# A minibinder against an M67 family metallopeptidase

Target, an M67 family metallopeptidase from a Nitrososphaerota archaeon: MTLKIPRRVFDEIDAHAREAYPEECCGLLIATGEKKVVDCVRMKNEYPGPKQDRYHIDPLELYRTDRAASQRGLVVAGIYHSHPDYPATLSRFDLDHAFPWYSYLVVSVGRGGTNDRKSWTPNEKRTGAAEEPIEVVEG

Starting minibinder, 69 residues: MSFEEKVKEILSLFEKVKEENGGSLSRSYEETVREALEEAPENGDEIFLDIAAFFIEKYIKYLSRRKKR

Predicted structure:
Amino acid sequence: MTLKIPRRVFDEIDAHAREAYPEECCGLLIATGEKKVVDCVRMKNEYPGPKQDRYHIDPLELYRTDRAASQRGLVVAGIYHSHPDYPATLSRFDLDHAFPWYSYLVVSVGRGGTNDRKSWTPNEKRTGAAEEPIEVVEG
Amino acid sequence: MSFEEKVKEILSLFEKVKEENGGSLSRSYEETVREALEEAPENGDEIFLDIAAFFIEKYIKYLSRRKKR
């Protein structure tokens, strides 16, 4: 399945990643269903330790955002996060902590800005993930 | 249903999902549900029960869709 994201949403995610660099940023992808993204919501990285290669989203904030999206007829389709100075692939830690029903959009960011972006869907056992094609749409 | 009965029911669902998936669940899911259920009795706040139920229902739905393909 293809993750469809407006260019505007990618620009916002890129901005978030640049602002947080060299720490990981994270947030939620809001969609109409079937992976058609319409918005994103920045989340605070609540990881209690060093944040250069870790992130954590407060479950209460995830729950509240999901409920708010549902009231608008929308869904949380996935999570985005950034990898400062390392590739846009899910780490073992990322896979161990992934909710398997979400898409995982990873943005590789460096001093000069975003270098790469990939979306992933974890397999059932979270031993790996399949790369999910991204389609950038207008808007 | 009493608050304590709600906690027990959610714990039962949590353990059932874990058992049916061979005990290999997402660490974020397990930590989130367990922490929410631990917080609920201490605070008496039903929001923690709602959070736990939310994640359990997501996992149940995910497992159901996977079997249907």
């Amino acid at each position: 399945m293809t993750l469809k994201i407006p260019r505007r949403v990618f620009d916002e995610i890129d901005a978030h990643a640049r602002e947080a660099y060299p720490e990981e940023c994270c947030g939620l992808l809001i969609a109409t269903g079937e992976k058609k993204v319409v918005d994103c919501v920045r989340m605070k990285n609540e990881y209690p330790g060093p944040k250069q290669d870790r992130y954590h989203i407060d479950p209460l904030e995830l729950y509240r955002t999901d409920r708010a999206a549902s009231q608008r007829g929308l869904v949380v389709a996935g999570i985005y996060h950034s990898h400062p100075d390392y590739p846009a692939t899910l780490s073992r830690f990322d896979l161990d902590h992934a909710f398997p029903w979400y898409s995982y959009l990873v943005v590789s960011v460096g001093r000069g800005g975003t270098n790469d972006r990939k979306s992933w869907t974890p397999n059932e056992k979270r031993t790996g993930a399949a790369e999910e094609p991204i389609e950038v749409v207008e808007g | 249903m009493s608050f304590e009965e709600k906690v027990k029911e959610i714990l039962s669902l949590f353990e059932k999902v874990k058992e049916e998936n061979g005990g290999s669940l997402s660490r974020s899911y397990e930590e989130t549900v367990r922490e929410a259920l631990e917080e609920a009795p201490e605070n008496g706040d039903e929001i923690f029960l709602d959070i736990a139920a939310f994640f359990i229902e997501k996992y149940i739905k995910y497992l159901s869709r996977r079997k249907k393909r």

The site on the target includes a helix carrying Pro59, Leu60, Leu62, Tyr63 and Asp66, a stretch from Asp96 to Trp101, and a loop with Glu124 and Arg126. The binder lays its third helix across the hydrophobic part, while its residues 24 to 28, leading into the second helix, supply hydrogen bonds. All structures and binding effects here are computed rather than measured.

Each variant is compared with the parent sequence, meaning the best design so far. Residues belong to the binder unless marked as the target's.

## The hydrophobic patch and its borders

Binding is evaluated for R27N+Y59F, which is predicted to hurt it. Arg27 rests against target Asp96 and His97 and shares a backbone hydrogen bond with the former, whereas Asn27 only grazes target Asp96 and Arg126. Without its hydroxyl, residue 59 keeps target Trp101 but loses target Pro100. Either substitution could be responsible.

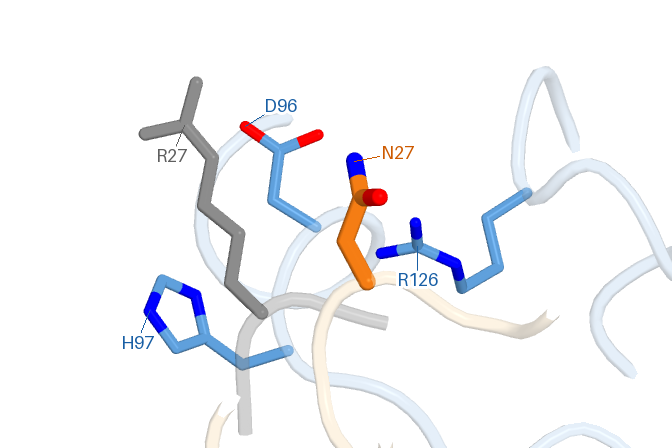
R27N beside target Asp96, His97 and Arg126, with the old side chain gray, the new one orange and target residues blue. Each close-up shows one of several predicted models, with close polar atoms joined by dashes; only those that persist from model to model count as bonds in the text.

Relative to the parent sequence, F55L+K58L makes the design a far poorer predicted binder. Phe55 sits among target Pro59, Leu62 and Phe99, while Lys58 forms a salt bridge with target Asp66 and leans on target Trp101. The variant cannot be placed reliably, so its contacts are unknown, but losing both a ring and a charge pair is a plausible cause.

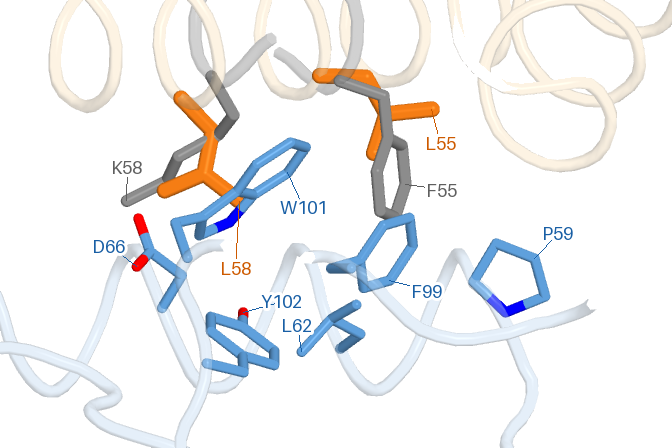
F55L+K58L with target Pro59, Leu62, Asp66, Phe99 and Trp101.

The outcome of I51V+Y59L is a predicted loss of binding. Val51 keeps target Leu60 and Tyr63 and adds target Pro59, although Ile47 slips off target Leu60. Leu59 holds target Trp101 but, like phenylalanine, misses target Pro100, which may take tyrosine's full length to reach.

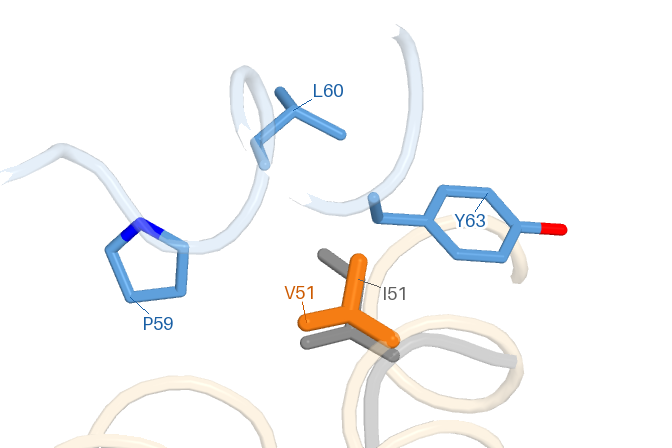
I51V with target Pro59, Leu60 and Tyr63.

Consider Y59L+R66K: predicted affinity is lowered. Leu59 again misses target Pro100, and the shorter Lys66 hardly reaches target Glu124, with which Arg66 forms a salt bridge. The recurring loss of the proline contact suggests that Tyr59 matters, though it is never changed alone.

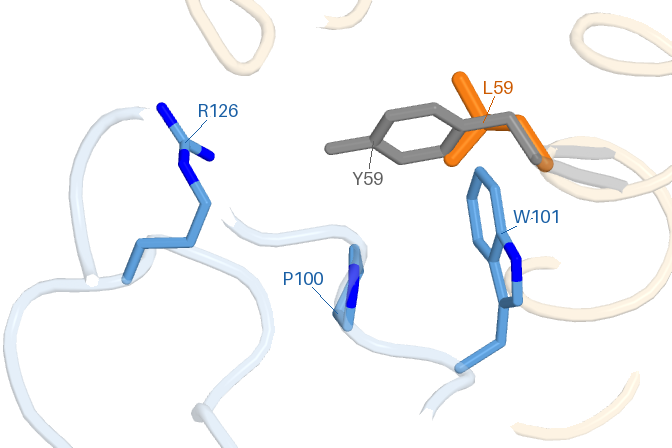
Y59L with target Pro100, Trp101 and Arg126.

## The second helix and the loop before it

As for Y29S+F48Y+I56V, the design is predicted to bind better, and it becomes the parent sequence. Tyr29 lies against target Phe99, while Ser29 only brushes target Phe99 and Trp101. Positions 48 and 56 have no lasting target contact before or after, and Arg66 loses its salt bridge. The contacts do not explain this gain.

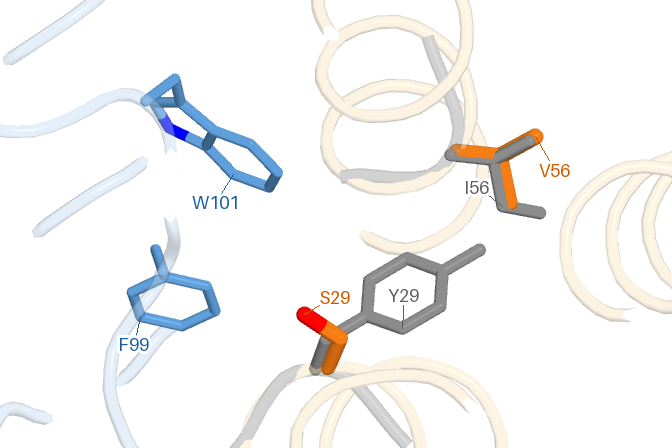
Y29S+I56V with target Phe99 and Trp101.

Binding is next evaluated for S28E+I51A, which hurts it in the prediction. Ser28 donates a hydrogen bond to the backbone of target His97, whereas Glu28, with no hydroxyl, merely touches that residue. Ala51 keeps target Tyr63 but loses target Leu60, and the Lys58 salt bridge also goes. Both polar fit and hydrophobic coverage probably suffer.

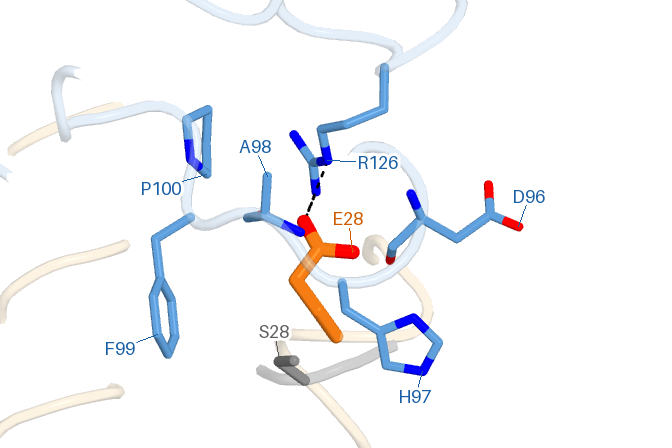
S28E with target Asp96 through Pro100 and Arg126.

Compared with the parent sequence, S26N+R27I gives a better predicted binder, and both substitutions are carried forward. Ser26 hydrogen bonds to the backbone of target Ala98. The longer Asn26 bonds to the backbones of target His97 and Ala98 and also nestles against target Phe99. Ile27 preserves the arginine's contacts, backbone hydrogen bond included, so a positive charge seems unnecessary there. The amide is a tempting explanation, but its effect is not isolated.

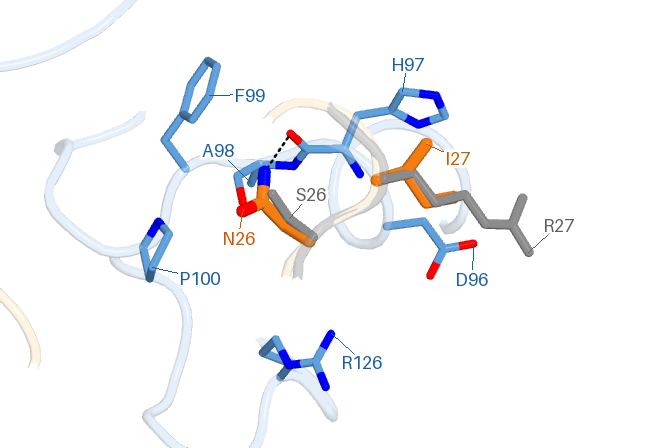
S26N+R27I with target Asp96, His97, Ala98 and Phe99.

The outcome of E9L+E39K is a computed gain in binding, and the pair joins the parent sequence. Neither position 9, in the first helix, nor 39, in the second, steadily touches the target before or after. Removing two negative charges might suit a site bearing acidic residues, but the contacts offer no explanation.

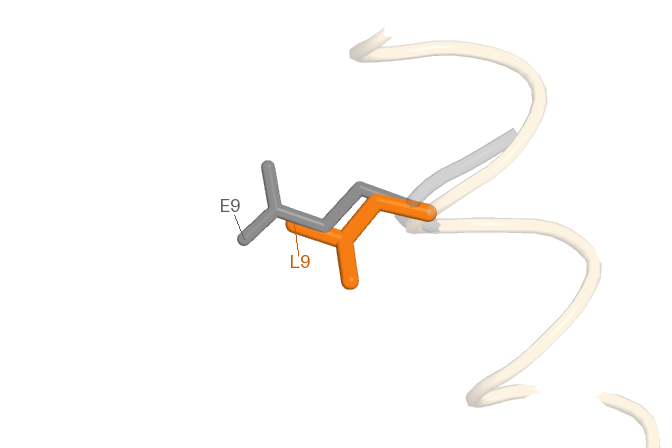
E9L, with no target residue near enough to draw.

Consider G23E+E35A: predicted affinity falls sharply. Neither position holds on to the target in either form, yet Asn26 loses its hydrogen bond to target His97 and its packing against target His97 and Ala98. Glycine allows backbone angles that other residues resist, so replacing it may disturb the loop.

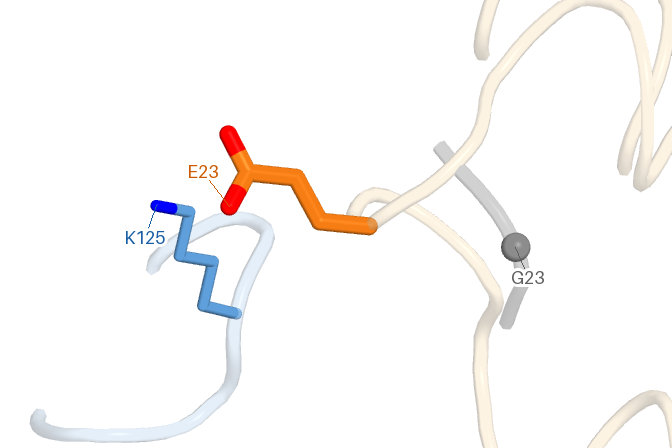
G23E near target Lys125, with the old binder laid onto the new pose.

## Around target Tyr63 and Asp66

As for N21H+F54W, the design ends up binding far worse in the prediction. His21 gains a contact with target Glu124. Trp54 keeps the phenylalanine's contacts with target Tyr63 and Asp66, hydrogen bonds to the latter and reaches target Leu62, which Phe55 loses. The larger ring may fit poorly despite its added contacts.

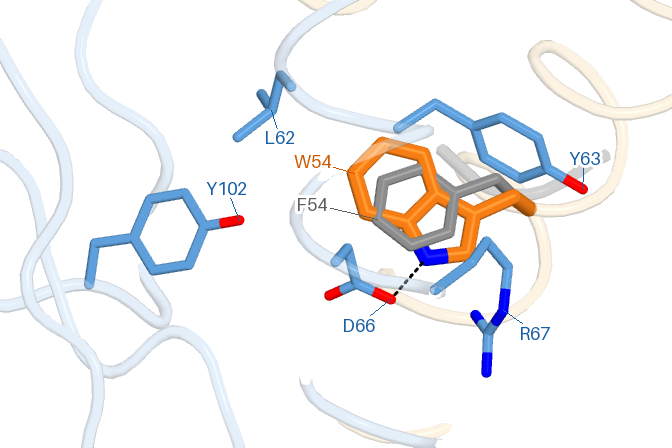
F54W with target Leu62, Tyr63, Asp66, Arg67 and Tyr102.

Binding is evaluated for N21H+I47E, which is expected to weaken it. His21 now hydrogen bonds to the backbone of target Glu124. Glu47 keeps target Leu60 but trades the isoleucine's contact with target Tyr63 for a salt bridge to target Arg64. Polar groups must shed water to pair up, so these bonds may not repay the lost hydrophobic packing.

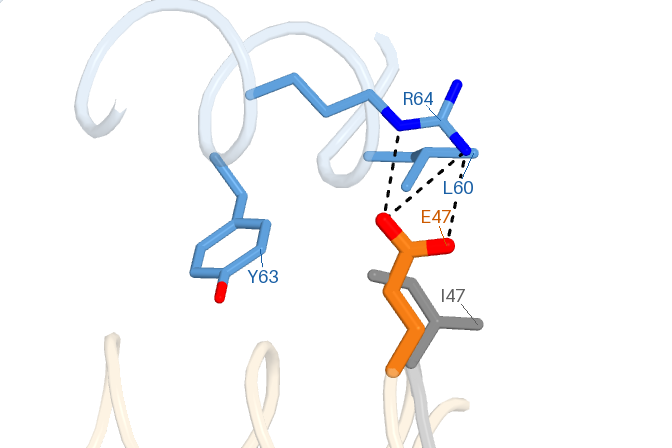
I47E with target Leu60, Tyr63 and Arg64.

Relative to the parent sequence, F14W+G23E+F54W makes a much poorer predicted binder. Position 14 stays off the interface, Glu23 skims target Arg126, and Trp54 again adds target Leu62 and the hydrogen bond to target Asp66. No contact is lost, so the contacts leave the drop unexplained.

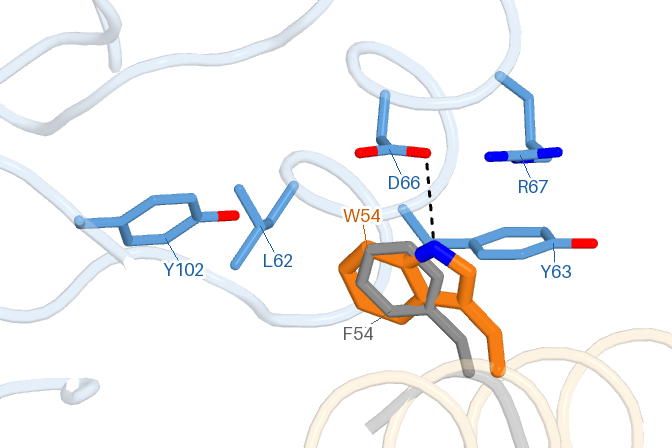
F54W among target Leu62, Tyr63, Asp66 and Arg67.

The outcome of G23E+I51L+F54W is a loss of modelled binding. Glu23 pairs with target Lys125, Leu51 adds target Pro59, and Trp54 behaves as before. However, Phe55 loses target Leu62, and the salt bridges of Lys58 and Arg66 both break (the latter is present again in this parent sequence). The new contacts may be worth less than those lost.

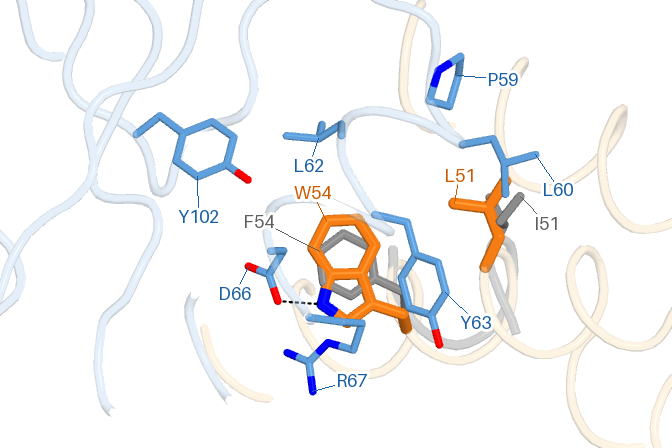
I51L+F54W with target Pro59, Leu60, Leu62, Tyr63 and Asp66.

Consider T32I+F54W: computed affinity is lowered. Ile32 keeps the threonine's contact with target Pro59 and adds target Phe99, while Trp54 again takes target Leu62 from Phe55. Tryptophan is the recurring suspect, which leaves the value of Ile32 open.

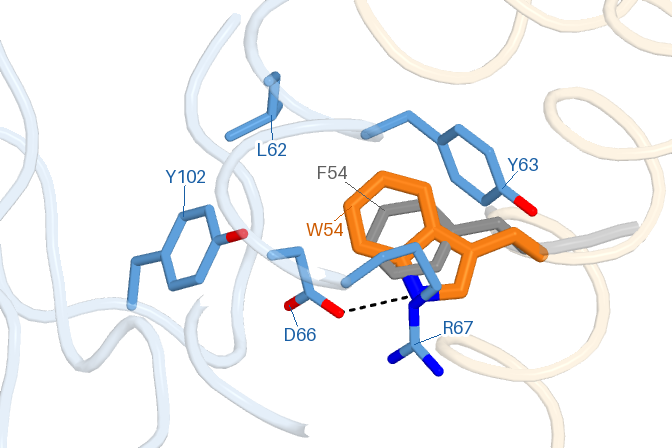
F54W beside target Leu62, Tyr63, Asp66 and Arg67.

As for G23E+F54W, predicted binding ends up far worse. Glu23 only grazes target Lys125, and Trp54 makes its usual extra contacts, so any penalty may lie in loop strain or crowding. The same pair fares less badly with I51L, suggesting that Leu51 helps in that background.

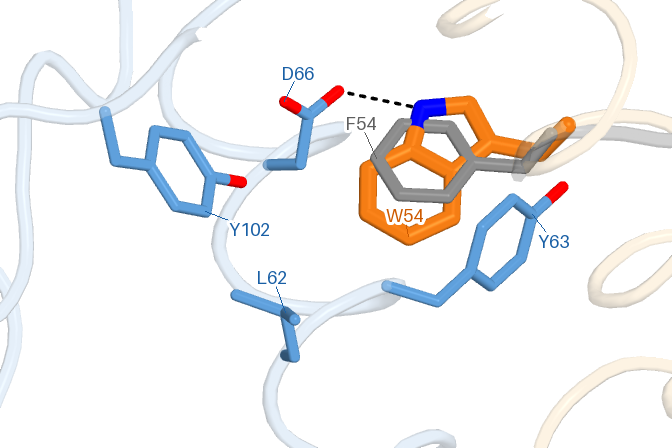
F54W with target Leu62, Tyr63, Asp66 and Tyr102.

## Around target Phe99

Binding is evaluated for N26S+F55I, which is predicted neither to help nor to hurt, so the parent sequence stays. Ser26 keeps the hydrogen bond to target Ala98 but gives up target His97 and Phe99. Ile55 keeps target Phe99 and exchanges target Pro59 and Leu62 for target Trp101. Either both substitutions are mild or they offset each other, so neither Asn26 nor Phe55 looks indispensable.

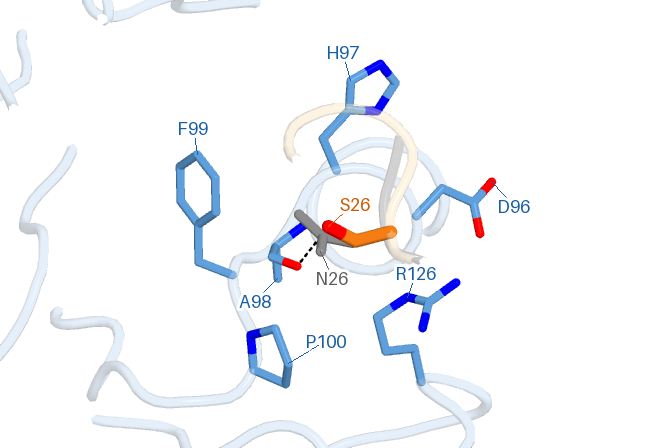
N26S with target His97, Ala98, Phe99 and Arg126.

Against the parent sequence, L25Y+F54A+F55L yields a far poorer predicted binder. Tyr25 retains the backbone hydrogen bond to target Arg126. Ala54 loses target Asp66, Leu55 holds only target Phe99, and Asn26 lets go of target His97 and Phe99. Shrinking two neighboring rings probably hollows out the interface.

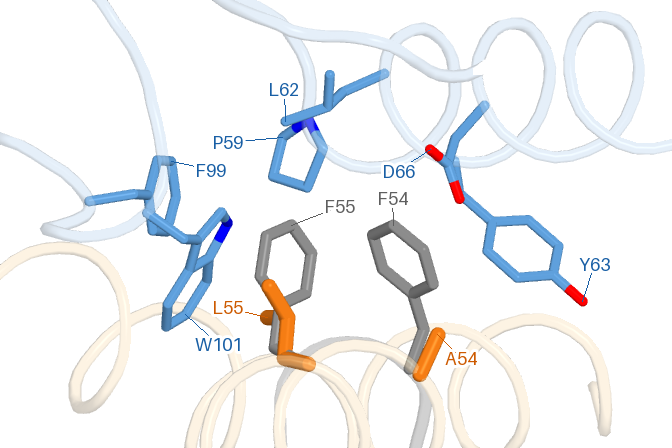
F54A+F55L with target Pro59, Leu62, Tyr63, Asp66 and Phe99.

## The whole interface

The best design carries E9L+S26N+R27I+Y29S+E39K+F48Y+I56V. It is predicted to bind far better than the start, with a confidently modelled interface.

Final sequence: MSFEEKVKLILSLFEKVKEENGGSLNISSEETVREALEKAPENGDEIYLDIAAFFVEKYIKYLSRRKKR

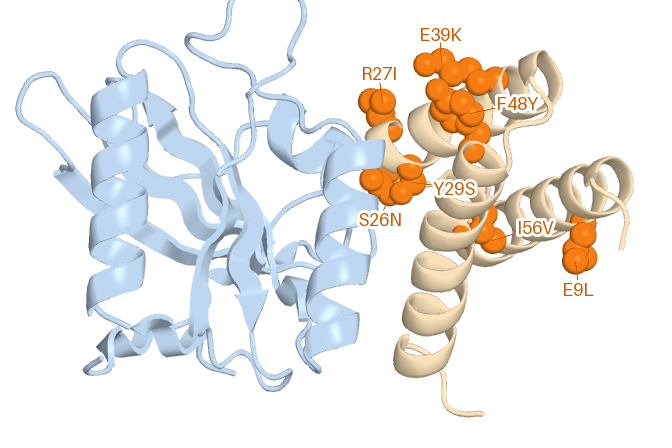
The final complex, with the target pale blue, the binder pale orange and side chains that differ from the start as orange spheres.

The predictions favor a hydrophobic face on the third helix: Ile47 and Ile51 over target Leu60 and Tyr63, Phe54 against target Tyr63, phenylalanine or possibly isoleucine at 55 against target Phe99, and Tyr59 and Tyr62 over target Pro100 and Trp101. Lys58 and Arg66 supply positive partners for target Asp66 and Glu124, though one gain comes without the second bridge.

They also favor compact hydrogen bond donors at 26 and 28 for the backbone of target His97 and Ala98, with a residue at 27 that preserves the backbone bond to target Asp96. Positions off the interface deserve attention too, since some gains come with no new steady contact.

The substitutions to avoid, all judged in combinations, are glutamate at 23, 28 or 47, histidine at 21, tryptophan or alanine at 54, leucine at 55, and smaller side chains at 51 or 59. Several of these add contacts while predicted binding falls, so an extra hydrogen bond or salt bridge is not enough reason to keep a substitution.